Shaping a nanobody against a PemK/MazF family toxin

The target is a type II toxin-antitoxin system PemK/MazF family toxin from Streptosporangiales: MPHPSDPPKRGEIYWVDHNPARGSEQAGMRPGVIISRDSFNSRMRVVVVATMTSQVKPSLTKVAVMLPRNQPLKKEGQILSFQIMTIDKARLGGYMGCLDKNQIEDLKESLRFVWDL

We start from this nanobody, numbered sequentially along its chain: QVQLVESGGGLVQAGGSLRLSCAASGRNLSDGTMAWFRQAPGKEREFVAAVGADGGTLYADSVKGRFTISRDNAKNTVFLQMNSLKPEDTAVYYCAATVEDIDFIEVGEMDYWGQGTQVTVSS

Structure prediction before any mutation:
């Protein structure tokens, strides 16, 4: 239901191109969630995203965020808080949805853990 | 039972154009994602373009602005218009599809695959 923000906001999910594959990740078009703060996103040409996967690994408790199906993506997935990248705003694909407030708090906790903050 | 058949591949000079078609039979695929992938010799299969059930399109960065995906649900067919072709576009192009729309457009998420059509771009 929510429309994409201009500039993009933290918690919004966009298609991101992962071609060619990097490391063990599979090449393809995957969702990425904006993790950079709104004031950064409004002032910079880039945003910072965390990648997501449909290959859920329940053992990744503190370094990942579980997303149930339809909340907000069609399939269940996992945000990988340790797998972040800087992307030019012009390279963001189409808008896919937005995290709810509880999911954003889970993401913030996961990011704090990864960075030991 | 479900078959995807690609056509329209061939040899073309750099800067030229080709139009690929993929006709599906055995199941109506209008509720799913239809996509093109490609595989160059010695490389892994990579995403090229996709179109969802709602008509939304996605493109790999390497082809954005040069390639256009479209679908004709009445003919159960997806197309890929390829303009401004480069030697780097040389590959076998595969049509792929899913029964329902997906949020991760990757090789392992596709339900059906075509046999592929060769595209060769000479300099």
């Amino acid at each position: 239901m929510p429309h994409p923000s201009d500039p993009p906001k933290r918690g919004e999910i966009y298609w991101v191109d992962h071609n060619p594959a990097r490391g063990s990740e599979q090449a393809g078009m995957r969702p990425g969630v904006i993790i950079s703060r709104d004031s950064f996103n409004s002032r910079m040409r880039v945003v910072v995203v965390a990648t997501m996967t449909s290959q859920v690994k329940p053992s990744l408790t503190k370094v990942a965020v579980m997303l149930p199906r339809n909340q907000p993506l069609k399939k269940e997935g996992q945000i990988l808080s340790f797998q972040i990248m800087t992307i030019d705003k012009a390279r963001l694909g189409g808008y896919m949805g937005c995290l709810d407030k509880n999911q954003i708090e889970d993401l913030k906790e996961s990011l704090r853990f990864v960075w030991d903050l | 039972q479900v078959q995807l058949v690609e056509s329209g591949g061939g040899l073309v000079q750099a800067g030229g154009s080709l139009r690929l078609s993929c006709a599906a039979s055995g199941r109506n695929l209008s509720d799913g994602t239809m996509a093109w992938f490609r595989q160059a010799p010695g490389k892994e299969r990579e995403f090229v373009a996709a179109v969802g059930a709602d008509g939304g399109t996605l493109y790999a960065d390497s082809v954005k602005g040069r390639f256009t995906i479209s679908r004709d649900n009445a003919k159960n067919t997806v197309f890929l218009q390829m303009n401004s072709l480069k030697p780097e576009d040389t590959a076998v192009y595969y049509c792929a599809a899913t029964v329902e729309d997906i949020d991760f457009i990757e090789v392992g998420e596709m339900d059906y695959w075509g046999q592929g059509t060769q595209v060769t771009v000479s300099s």

Every structure here, and every gain, loss or tie, is computed rather than measured.

Our first mutant is D101G+F104G+E109D, all in the binder's CDR3. D101 forms a salt bridge with the target's K74, E109 hydrogen-bonds to its S54, and F104 rests against its R30, P31, M52, T53, S54 and L73. The mutant ranks far lower, with no reliable placement on the target. Losing the broad phenyl surface is a plausible cause, though glycines may also loosen the loop.

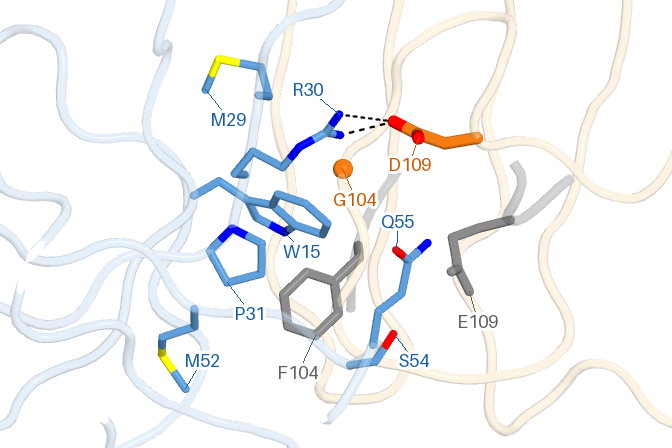
F104G and E109D near target R30, P31, M52 and S54, with old side chains gray, new ones orange and target residues blue. Here and below, any dashes link polar atoms that lie close in one sampled model; the text goes by what most predictions agree on, which may be fewer bonds.

Back at the start, we try Y59P+D101S. Y59, in CDR2, only grazes the target's M29, while D101 has its salt bridge to K74. This pair is predicted to bind more tightly and becomes the working design. S101 still touches K74 and P59 still grazes M29, which the binder's I105 now presses against. The salt bridge seems dispensable, but the contacts don't explain the gain.

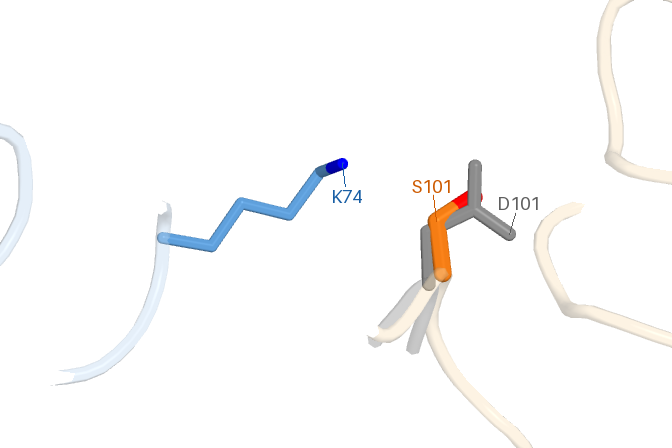
D101S beside target K74.

Next comes S101D+I102E+I105V in CDR3. S101 touches the target's K74 and I102 brushes its W15, while I105 lies on W15 and M29 and shares a backbone hydrogen bond with M29. The ranking falls sharply, and no dependable pose emerges. Added negative charge and a shorter side chain against that hydrophobic pair could both contribute.

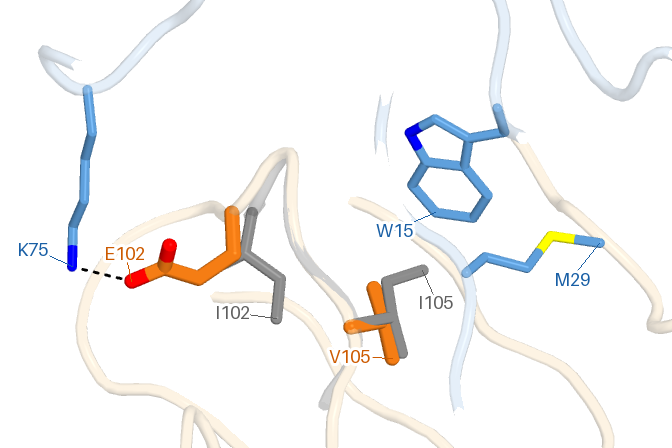
I105V and I102E near target W15, M29 and K75.

Now consider I102V+F104Y+G108S. I102 and G108 only skim the target's W15 and Q26, respectively, whereas F104 covers its P31, M52, T53, S54 and L73. The mutant ranks better, and we keep all three swaps. Y104 covers much the same patch, trading L73 for R30, and hydrogen-bonds to the backbone of T53. V102 and S108 make little contact, so a ring with a polar anchor is the likeliest explanation, although it is not tested alone.

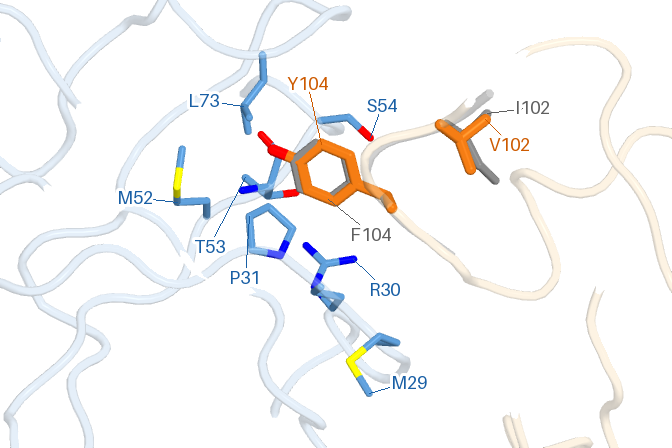
F104Y and I102V near target R30, P31, M52, T53 and S54.

Then we have T33V+G52L+E106I. The binder's T33 in CDR1 and G52 in CDR2 have no lasting contact, and E106 forms a salt bridge with the target's R30. Predicted binding is tighter, making this the working design. I106 lies against the target's Q26 and R30, L52 brushes W15, and V33 stays clear. The binder's S108 now hydrogen-bonds to Q26, and its framework D61 leans on R91. Covering the long side chains of Q26 and R30 may be worth more than pairing charges, but the swaps share the credit.

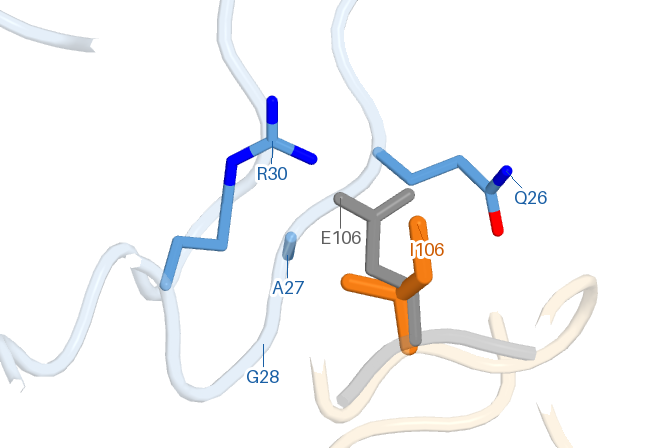
E106I beside target Q26 and R30.

Take S101Y+D103H+I106H. S101 now only grazes the target's K74, and I106 sits on Q26 and R30. D103 nestles against the target's L73, K74 and M96, hydrogen-bonding to the K74 backbone. This one ranks much worse. Y101 reaches K74 and K75, but H103 gives up the hydrogen bond and M96, H106 leaves R30, and the binder's S108 lets go of Q26. The new rings seem to cost more anchoring than they add.

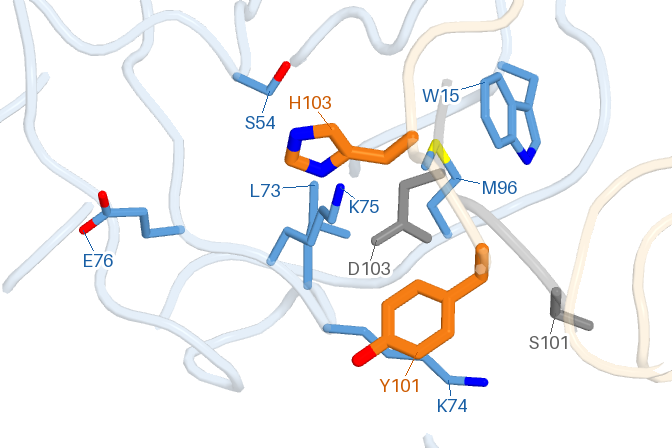
D103H and S101Y near target L73, K74, K75 and M96.

With L58F+V107G we change both CDR2 and CDR3. L58 rests on the target's W15 and M29, and V107 lightly touches Q26. The mutant is predicted to bind far more weakly. F58 keeps both partners and extends to the target's G93, while G107 skims A27 and the binder's D61 stops leaning on R91. The ring may be too bulky, or the glycine too flexible.

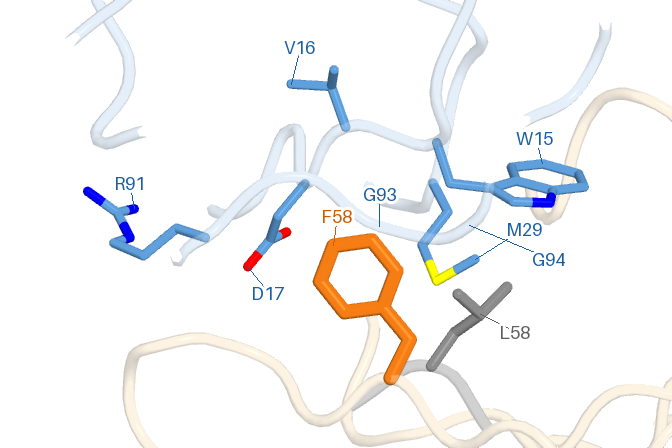
L58F near target W15, M29, R91 and G93.

Y104W+I106E+V107A alters CDR3 alone. Y104 covers the target's R30, P31, M52, T53 and S54, and in the working design it hydrogen-bonds to the backbones of both T53 and S54. I106 lies on Q26 and R30, and V107 grazes Q26. The result ranks lower. W104 spreads to the target's L73 and K75 but bonds to the M52 backbone instead, E106 restores the R30 salt bridge, and the A107 backbone bonds to Q26. Wider contact apparently fails to replace what tyrosine and isoleucine provide.

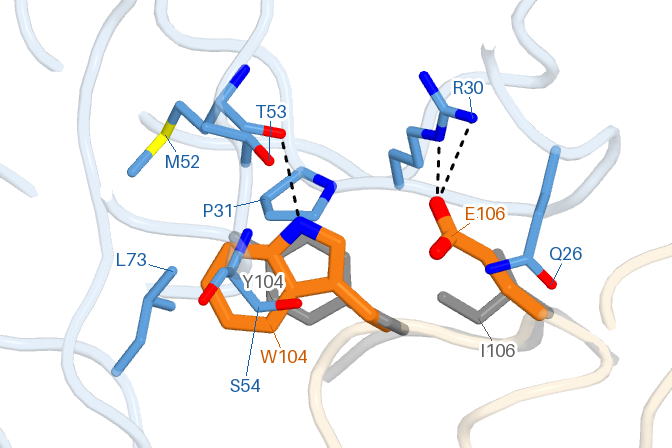
Y104W and I106E near target Q26, R30, M52, T53 and S54.

In L58F+S101K, we replace the leucine on the target's W15 and M29 and the serine at the edge of K74. Predicted binding is much weaker. F58 stretches to the target's G93 and G94, K101 hardly meets K74, and the binder's E100 gains a salt bridge to that lysine. Both mutants carrying F58 have dropped steeply, which suggests a poor fit, though positive charge near K74 could also hurt.

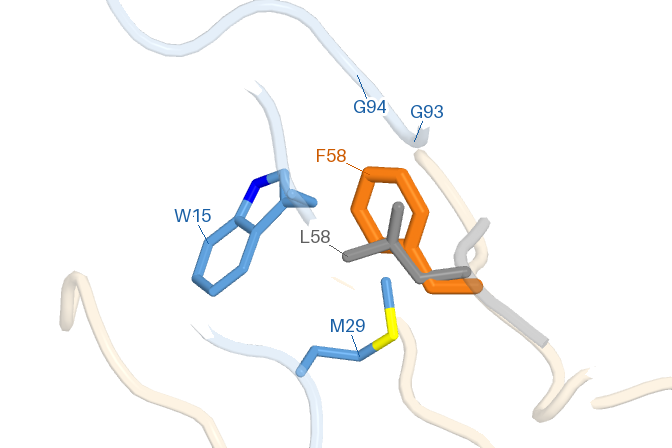
L58F near target W15, M29, G93 and G94.

Here is Y104W+I106E, with V107 left alone. Again, Y104 bonds to the target's T53 and S54, and I106 covers Q26 and R30. The pair ranks worse than the working design. W104 bonds to the target's M52 backbone and reaches as far as G77, while E106 pairs with R30. So the earlier decline does not require V107A, although we cannot divide the cost between these two swaps.

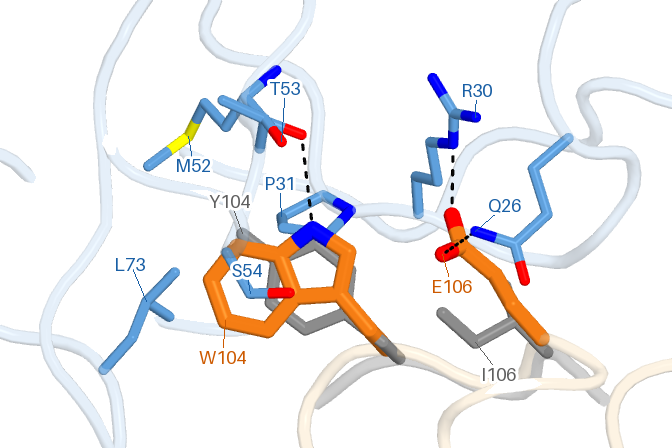
Y104W and I106E near target Q26, R30, P31, M52 and L73.

We turn to L58F+Y104H+S108Y. L58 lies on the target's W15 and M29, Y104 is anchored at T53 and S54, and S108 hydrogen-bonds to Q26. This combination ranks far lower. F58 reaches the target's G94, H104 bonds to the M52 backbone in place of tyrosine's partners, and Y108 turns to Q55. The binder's D103 also leaves M96. Probably the loop sits less well without its original hydrogen bonds, with F58 a further suspect.

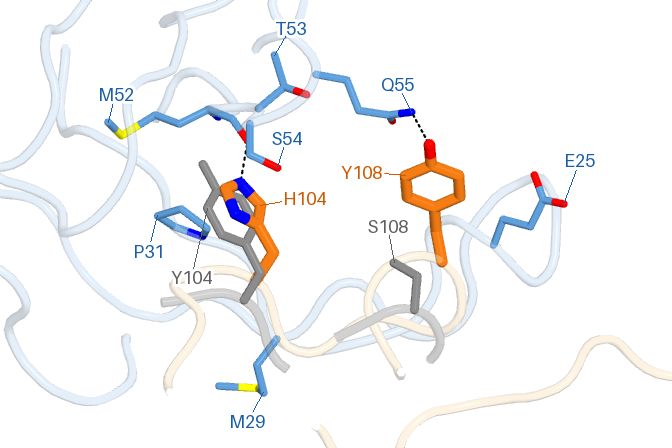
Y104H and S108Y near target M52, T53, S54 and Q55.

What about S101A+Y104W+I105L? S101 skims the target's K74, Y104 holds T53 and S54, and I105 lies on W15 and M29. The mutant is predicted to bind more weakly. A101 touches K74, L105 preserves the isoleucine's contacts, and W104 again bonds to the target's M52. In the framework, the binder's K64 loses its hydrogen bond to the backbone of the target's A90. Tryptophan now lowers the ranking in company with different swaps, hinting that it suits this patch less than tyrosine.

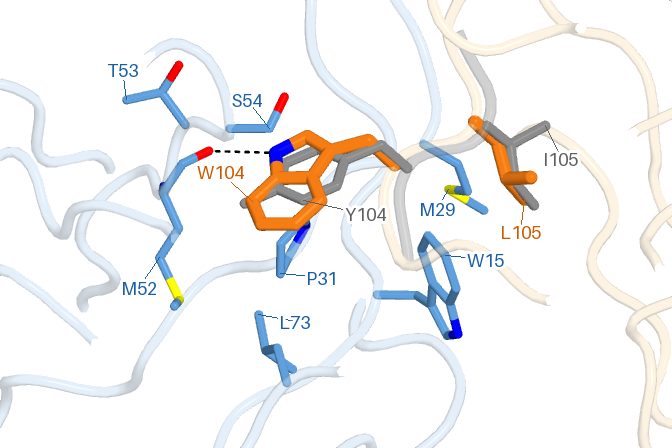
Y104W and I105L near target W15, M29, M52 and T53.

Our next swaps are L52M+Y104S+V107T. The binder's L52 and V107 brush the target's W15 and Q26, respectively, while Y104 fills the patch around P31. The mutant ranks much worse. The new methionine settles on W15 and T107 hydrogen-bonds to Q26, but S104 makes only glancing contacts. Serine retains a hydroxyl, yet presumably cannot deliver it to T53 and S54 or replace the ring's surface.

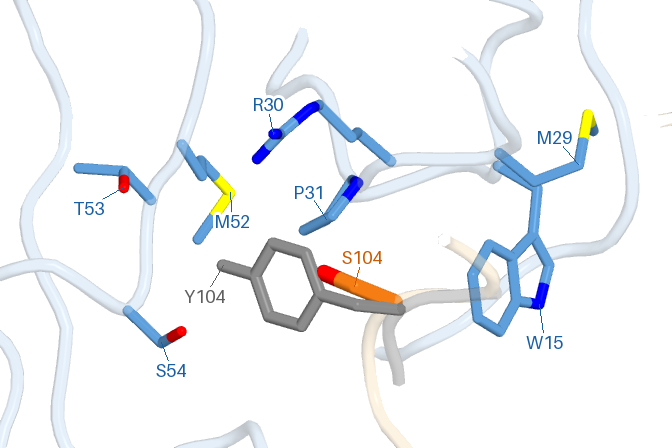
Y104S near target R30, P31, M52, T53 and S54.

Now for L58K+D103T+I106M. L58 touches the target's W15 and M29, D103 bonds to the K74 backbone beside L73 and M96, and I106 covers Q26 and R30. Predicted binding weakens greatly. K58 and M106 keep their predecessors' partners, but T103 retains only L73, and the binder's Y104 loses its bond to S54. Losing the aspartate's anchor is a likely cause, as is putting a charge against a hydrophobic surface.

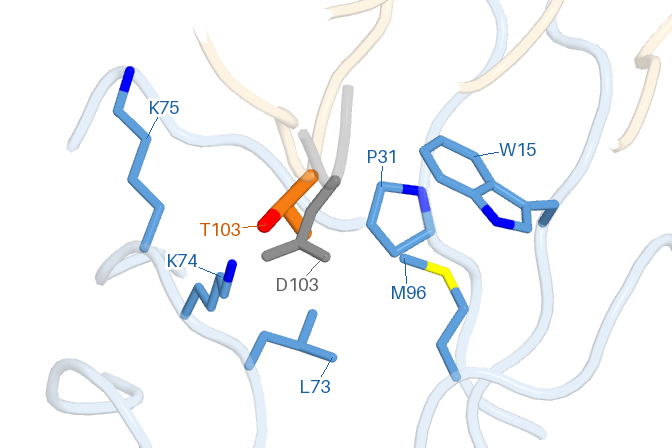
D103T near target L73, K74, K75 and M96.

L58I+D103G+I106E changes the same positions, which again start on the target's W15 and M29, its K74 backbone, and its Q26 and R30, respectively. It ranks far lower, and its position on the target is uncertain. We have no new contacts to read, but glycine cannot supply the aspartate's side-chain hydrogen bond, and the other swaps may add to the cost.

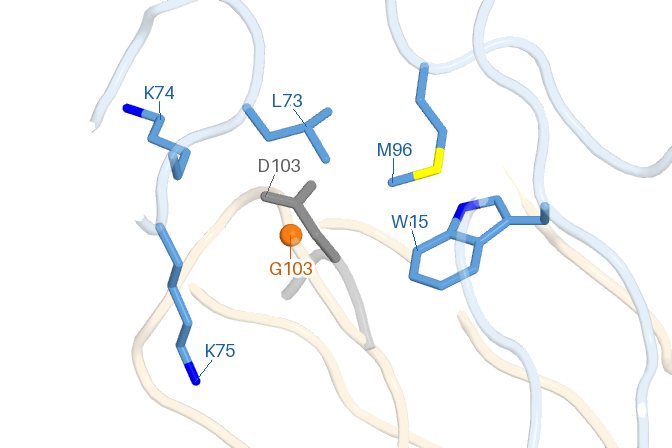
D103G near target L73, K74 and M96.

Consider L52R+D103G+Y104L. The binder's L52 grazes the target's W15, D103 grips the K74 backbone, and Y104 bonds to T53 and S54. Here the ranking is much worse, with no trustworthy model of the complex. Removing neighboring anchors together could account for that, so we learn little about the arginine.

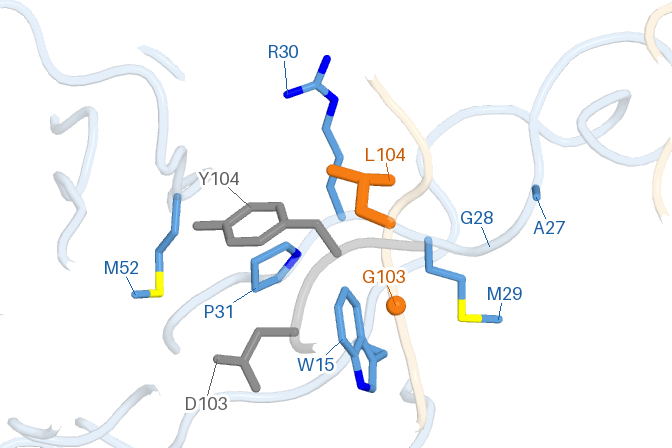
Y104L and D103G near target W15, R30, P31 and M52.

In S101L+Y104D+I105V, the outgoing serine skims the target's K74, the tyrosine covers the P31 patch, and the isoleucine rests on W15 and M29. This mutant is predicted to bind much more weakly. L101 reaches K74 and K75, and D104 forms a salt bridge with R30 and hydrogen bonds with S54. V105 keeps its backbone bond to M29 but no longer presses against that residue. Polar links seem a poor substitute for the lost hydrophobic surface.

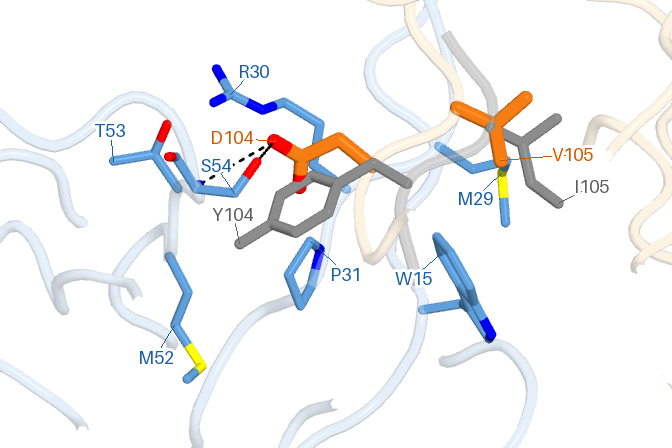
Y104D and I105V near target W15, M29, R30 and S54.

S101D+Y104F+I106E restores starting residues. It replaces the serine beside the target's K74, the tyrosine bonded to T53 and S54, and the isoleucine on Q26 and R30. The mutant ranks far lower. D101 and E106 recover their salt bridges to K74 and R30, while F104 covers the same patch without the hydrogen bonds. Together, then, S101, Y104 and I106 matter, and the tyrosine hydroxyl is plausibly part of the reason.

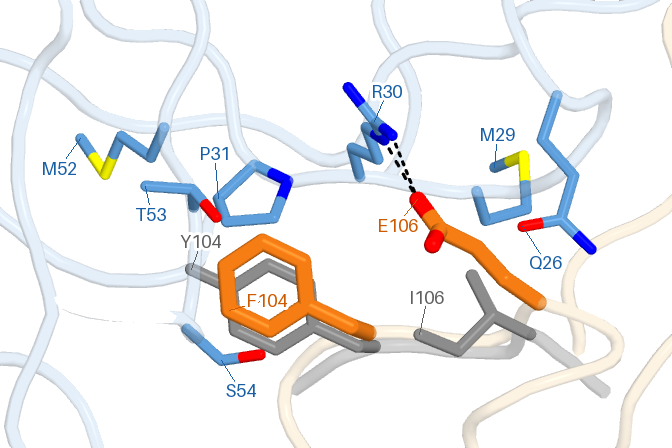
Y104F and I106E near target Q26, R30, T53 and S54.

The best design overall carries T33V+G52L+Y59P+D101S+I102V+F104Y+E106I+G108S. It ranks far higher than the start, and its interface is predicted with confidence.

Its sequence is: QVQLVESGGGLVQAGGSLRLSCAASGRNLSDGVMAWFRQAPGKEREFVAAVLADGGTLPADSVKGRFTISRDNAKNTVFLQMNSLKPEDTAVYYCAATVESVDYIIVSEMDYWGQGTQVTVSS

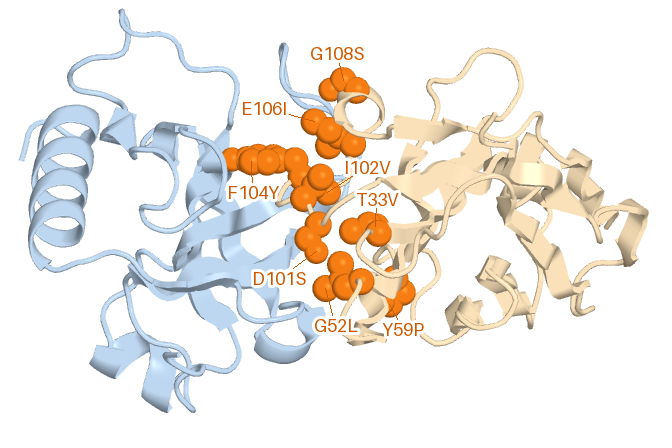
The final complex, with the target pale blue, the binder pale orange and side chains that differ from the start as orange spheres.

So what does this target want? Since the swaps come in groups, single-position preferences remain inferences. The predictions favor an interface centered on CDR3, with tyrosine at binder position 104 laying its ring on the target's R30, P31 and M52 and bonding to the T53 and S54 backbone. They favor aspartate at 103 for the target's K74 backbone, isoleucine at 106 against Q26 and R30, and small serines at 101 and at 108, where Q26 offers hydrogen bonds. The target's W15 and M29 appear to suit medium-sized aliphatic side chains, supplied by the binder's L58 and I105.

Around that core, the binder's E109 pairs with the target's K75. From the framework, F47 meets the target's N19, G28 and M29, D61 pairs with R91, and K64 bonds to the A90 backbone, though these framework residues are never varied.

The predictions disfavor designs that replace the tyrosine at 104 or the aspartate at 103, put phenylalanine or lysine at 58, or shorten 105 to valine. Nor do they reward chasing salt bridges from 101 and 106, since close hydrophobic fit and well-placed hydrogen bonds seem to count for more.